The binder covered a largely nonpolar helix and the flanking loops of a 2'-5' RNA ligase from Thermoproteaceae. All structures and binding effects described here were computed, not measured.

Target: MSYIYGVLPPIHPLRPFEGVVPVKPHITLVKLERPLRVEVRYRQFVASLGPVVLLPSQSRPRYIALRVEPLGEFAALRTLLMASLGGVVRERYAEFKPHLTLYSVRVKRPSPDDVRPAVEEAARYVGTAFEVKAVHLIDTTGGAYMPVYTLVLHG

Starting 82-residue minibinder: MDEREIERILSEVAEEAGGDEEAFLRRLYRRVGGDIELFAKALAYFFNDPDRFKRQVPYWSERRLRRLFRAALEYLRRLMRR

Binder helices 3 and 5 formed the interface. Each variant was built on, and compared with, the incumbent, the best design so far.

## Variant 1: E37M, L73V

In helix 3, E37 touched target Y42 and hydrogen-bonded to H154 and the R43 backbone; in helix 5, L73 lay against target M82 and A83. The variant ranked worse. Valine kept both partners, while methionine met target Y42 and R43 without hydrogen bonds, a plausible cost.

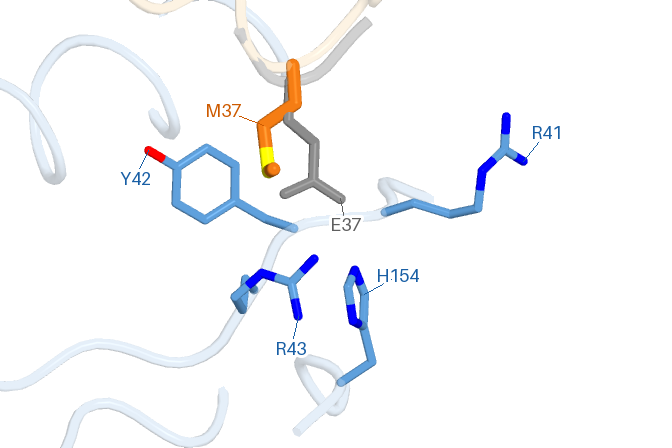
E37M near target Y42, R43 and H154, with the old side chain gray, the new orange and target residues blue. In every panel, a dashed line is a polar contact in that particular model; the description keeps to bonds found in a majority of the models.

## Variant 2: E37R, F47Y

These helix 3 substitutions replaced the hydrogen-bonding E37 and F47, which rested on target Y93. They were expected to reduce affinity. Tyrosine added hydrogen bonds to the target backbone at R92–A94, but arginine lost glutamate's bonds and approached target R43, suggesting charge repulsion.

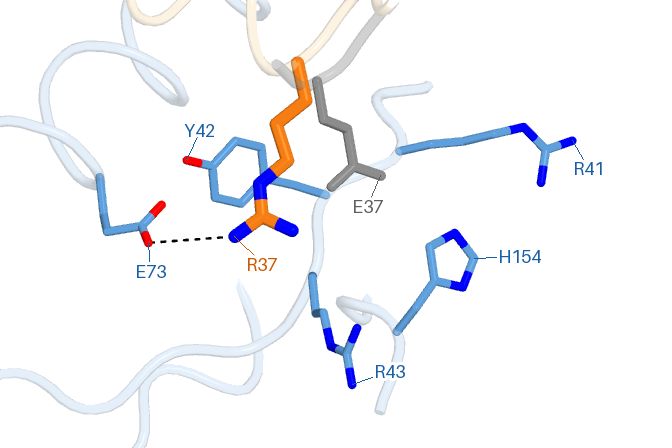
E37R beside target Y42, R43 and H154.

## Variant 3: A40V, F47Y

On helix 3, A40 touched target L80, and F47 target Y93. This pair ranked far worse. Valine reached target A76, T79 and L80, while tyrosine bonded to target R78 and touched M82 and Y93. Binder E37 lost its bond to target H154, so added bulk may have shifted the helix.

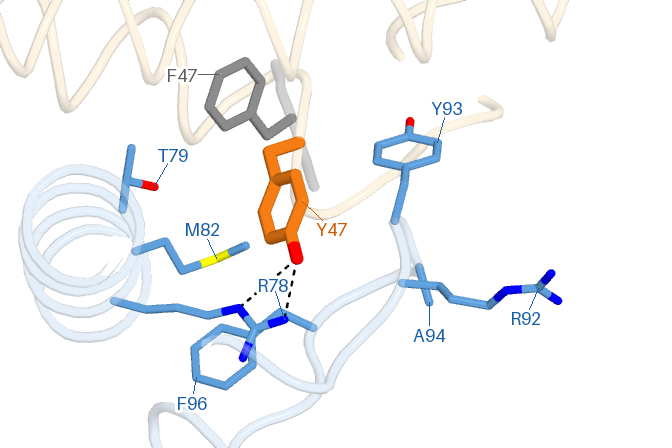
F47Y among target R78, M82 and Y93.

## Variant 4: N48Q, M80Q

N48 in helix 3 touched target F96 and bonded to its backbone; M80 in helix 5 met target L80. The substitutions were expected to enhance affinity, and both were carried forward. Q48 kept the backbone bond and reached target L71. Q80 still touched target L80 and added hydrogen bonds to its backbone and to S84. Glutamine's combination of a packing stem and polar tip may have helped at either site.

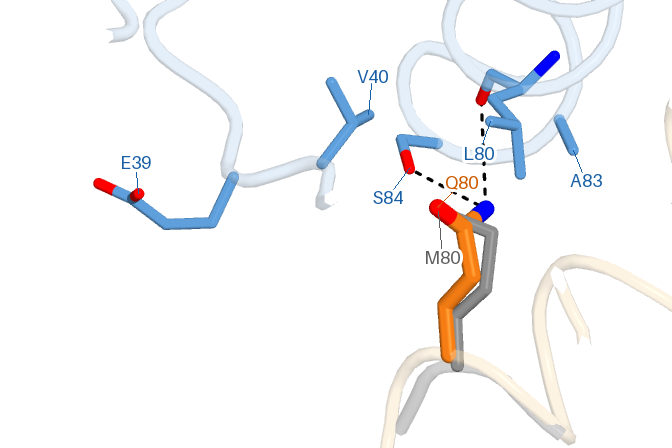
M80Q near target L80, A83 and S84.

## Variant 5: E37Q, R82Q

E37 bonded to target R43 and H154, while binder loop residue R82 had no steady partner. The ranking was essentially unchanged, and the incumbent stayed. Q37 preserved those hydrogen bonds, suggesting that they mattered more than the negative charge.

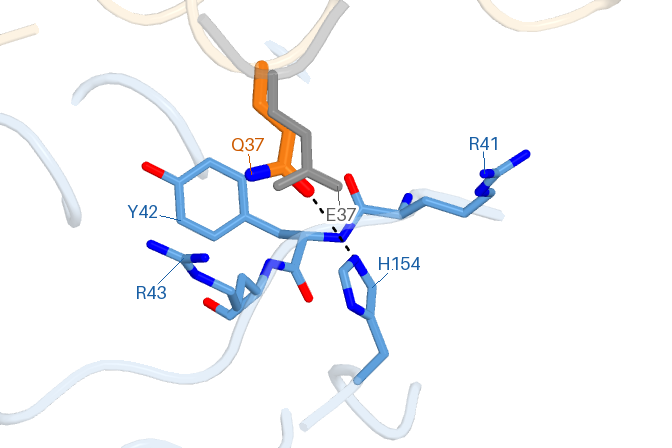
E37Q with target Y42, R43 and H154.

## Variant 6: K41G, Q48R

K41 in helix 3 formed a salt bridge with target E73 and touched G72 and A76; binder Q48 contacted target L71 and F96. Predicted affinity fell. Glycine only grazed target A76, and arginine kept L71 but lost the F96 bond. Either polar loss could have mattered, as could glycine's tendency to loosen helices.

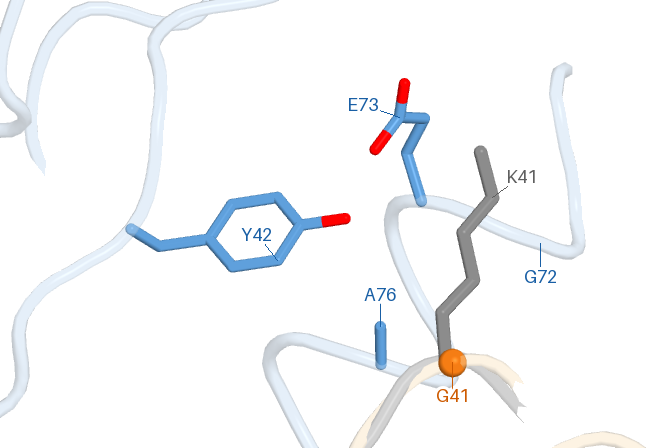
K41G opposite target G72, E73 and A76.

## Variant 7: E37K, A40I

E37 held the target's R41–R43 loop and H154, and A40 sat against target L80. The variant ranked far worse. Lysine traded those contacts for a salt bridge with target E73, and isoleucine met target A76 instead of L80. Lost hydrogen bonds and crowding probably outweighed the new bridge.

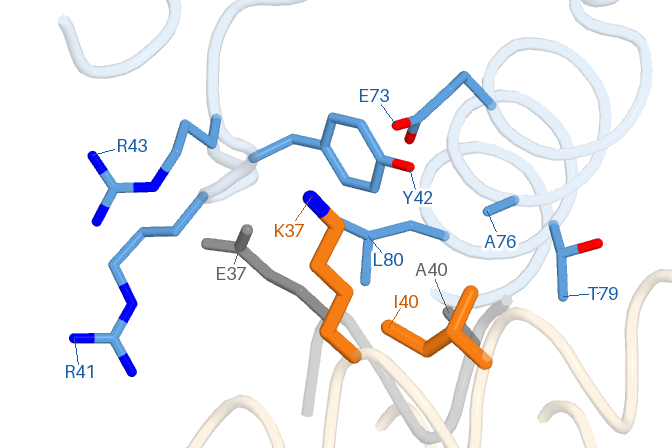
E37K and A40I near target R43, E73, A76 and L80.

## Variant 8: F47H, R77F

F47 leaned on target Y93, and R77 in helix 5 on target A83. A large drop in affinity was predicted. F77 covered target A83 and S84, but histidine scarcely reached the target's Y93 loop. Binder P50, E62 and L65 also left Y93, possibly loosening that edge.

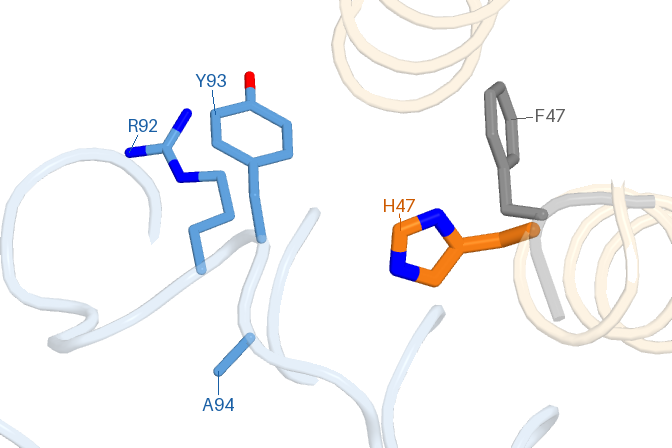
F47H beside target R92, Y93 and A94.

## Variant 9: L65V, L76I

In helix 5, L65 touched target Y93, while L76 spanned target T79, L80 and A83. The pair ranked far worse. Valine had no lasting contact, and isoleucine retained only A83. Side chains branching close to the backbone apparently fitted less well, despite being hydrophobic.

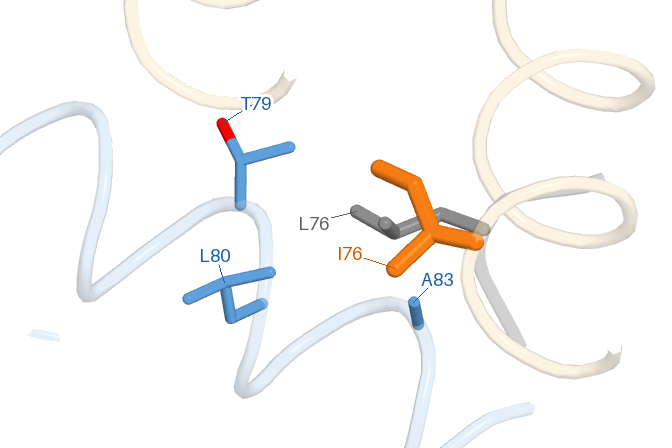
L76I against target T79, L80 and A83.

## Variant 10: F69H, R82Q

F69 in helix 5 contacted target M82 and Y93; binder R82 had no stable contact. This variant ranked better and became the incumbent, with both substitutions. Histidine only brushed target M82, and Q82 stayed free. Binder E37 gained packing against target H154, while binder F47, P50 and E62 left target Y93. These contacts did not readily explain the gain.

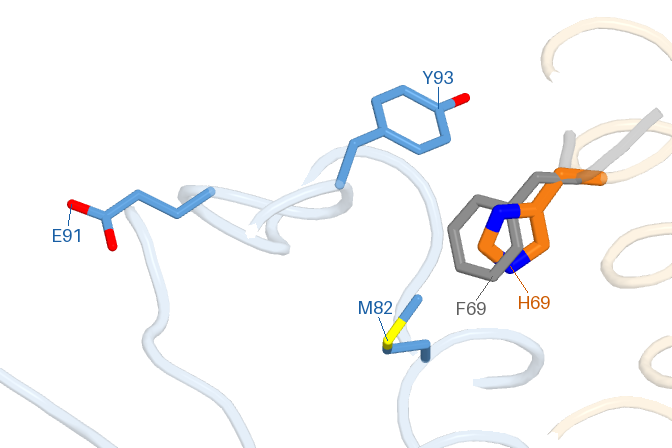
F69H near target M82, E91 and Y93.

## Variant 11: A40K, R70K

A40 faced target L80, whereas R70 in helix 5 had no steady partner. The result ranked far worse, and its binding pose could not be modelled reliably. A long, charged lysine probably did not fit alanine's nonpolar site, though the substitutions were not tested separately.

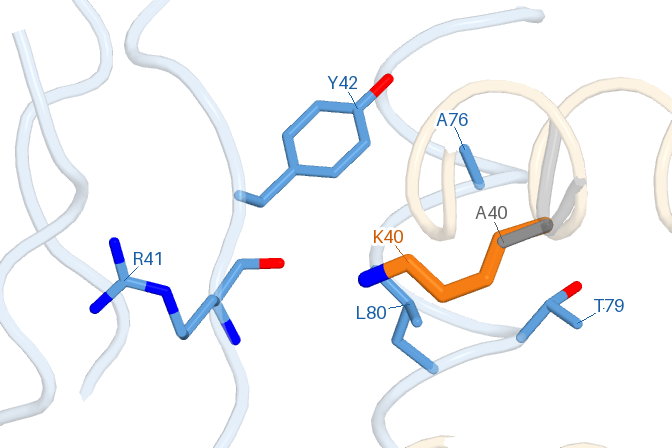
A40K laid onto the earlier design's pose, near target A76, T79 and L80.

## Variant 12: H69Y, R70H

H69 skimmed target M82, and R70 lacked a lasting contact. The changes were expected to reduce affinity. H70 remained free, binder Y69 and F47 engaged target Y93, and binder L73 lost target M82. Contact with Y93 may have come at the expense of packing on the target helix.

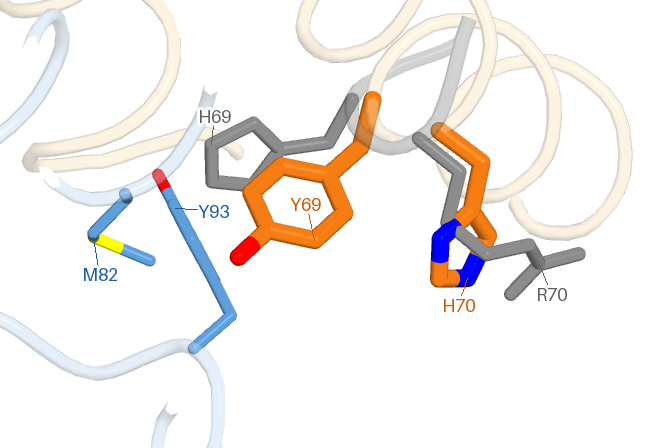
H69Y and R70H with target M82 and Y93.

## Variant 13: R66Q, L73A

On helix 5, R66 touched target Y93, and L73 target M82 and A83. The variant ranked far worse. Glutamine disengaged, alanine kept only A83, and binder E37 lost target H154. Shortening both side chains probably removed useful packing and shifted the binder.

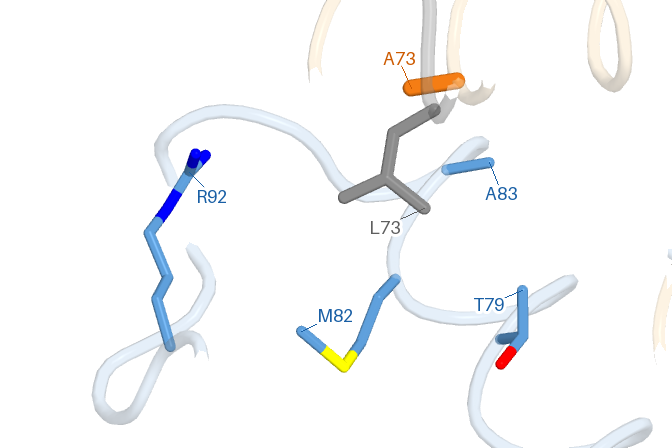
L73A opposite target M82 and A83.

## Variant 14: E37D, Q48M

E37 bonded to target H154 and the R43 backbone; Q48 touched target L71. Predicted affinity dropped sharply. Aspartate formed a salt bridge with target R43 but lost the original bonds, perhaps being too short. Methionine's wider contact with target L71, A75 and F96 did not rescue the variant.

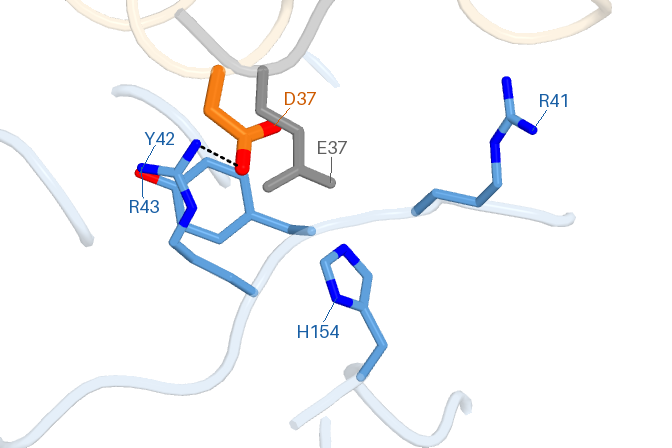
E37D beside target Y42, R43 and H154.

## Variant 15: L43I, Q48F

In helix 3, L43 grazed target T79, and Q48 rested on target L71. This pair ranked far worse. Isoleucine settled against T79 and phenylalanine kept L71, so the contacts left the decline unexplained.

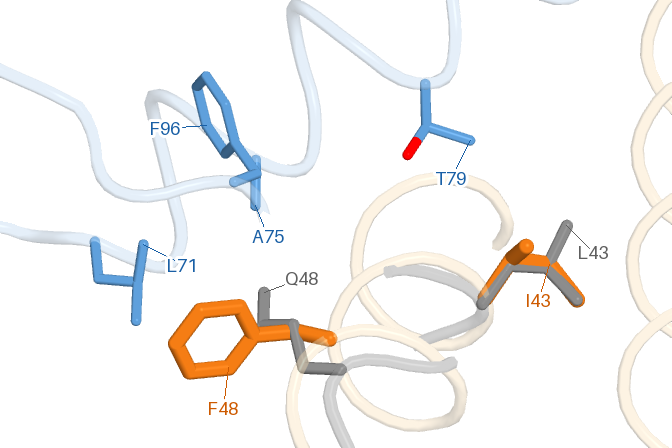
Q48F and L43I near target L71, A75, T79 and F96.

## Variant 16: E37V, L76H

E37 bonded to target R43 and H154, while L76 covered target T79, L80 and A83. The substitutions were expected to reduce affinity greatly, and no trustworthy pose emerged. Valine's side chain cannot hydrogen-bond and histidine brings polarity to a mostly nonpolar patch, so either could have been responsible.

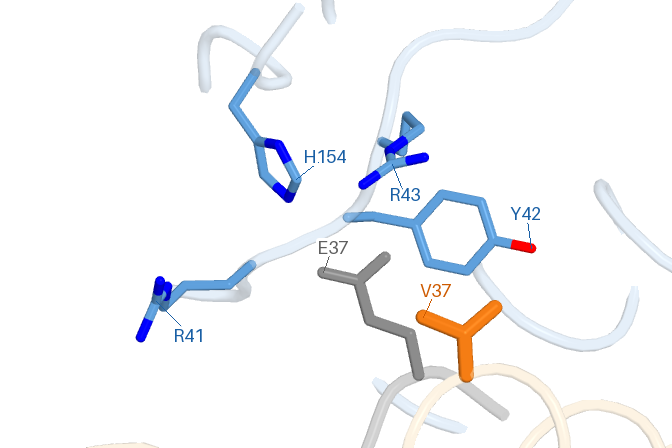
E37V with target Y42, R43 and H154.

## The resulting design

The best design was variant 10, carrying N48Q, F69H, M80Q and R82Q. It ranked far better than the start, with a confidently predicted interface.

Final sequence: MDEREIERILSEVAEEAGGDEEAFLRRLYRRVGGDIELFAKALAYFFQDPDRFKRQVPYWSERRLRRLHRAALEYLRRLQRQ

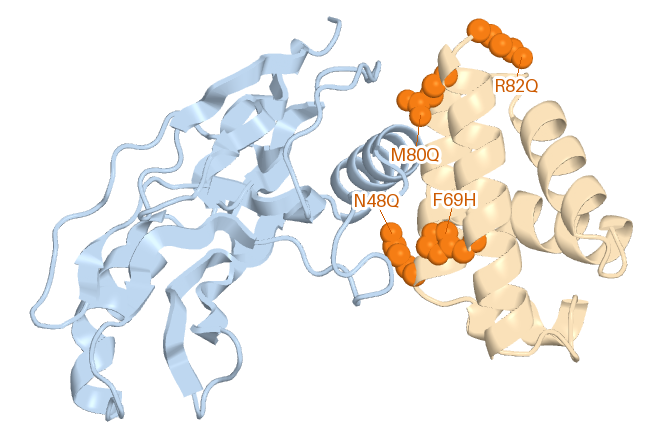
The whole final complex, with the target pale blue, the binder pale orange and side chains that differ from the start as orange spheres.

Against the target helix, the predictions favored small alanines at binder positions 40 and 44 (the latter never varied) and leucines at 73 and 76. Around this core they favored glutamate, or possibly glutamine, at 37 for hydrogen bonds to target H154 and the R43 backbone, and lysine at 41 opposite target E73. Glutamine suited binder position 48, beside target L71, and position 80, bonding to target L80 and S84. Binder R66 and R77 added packing on target Y93 and A83, respectively.

Because substitutions came in pairs, individual preferences remained inferences. The predictions disfavored larger residues at binder position 40, loss of the hydrogen bonds at 37, and shortened or reshaped leucines at 73 and 76. Extra contacts with target Y93, or new salt bridges that displaced existing hydrogen bonds, were not enough to improve a design.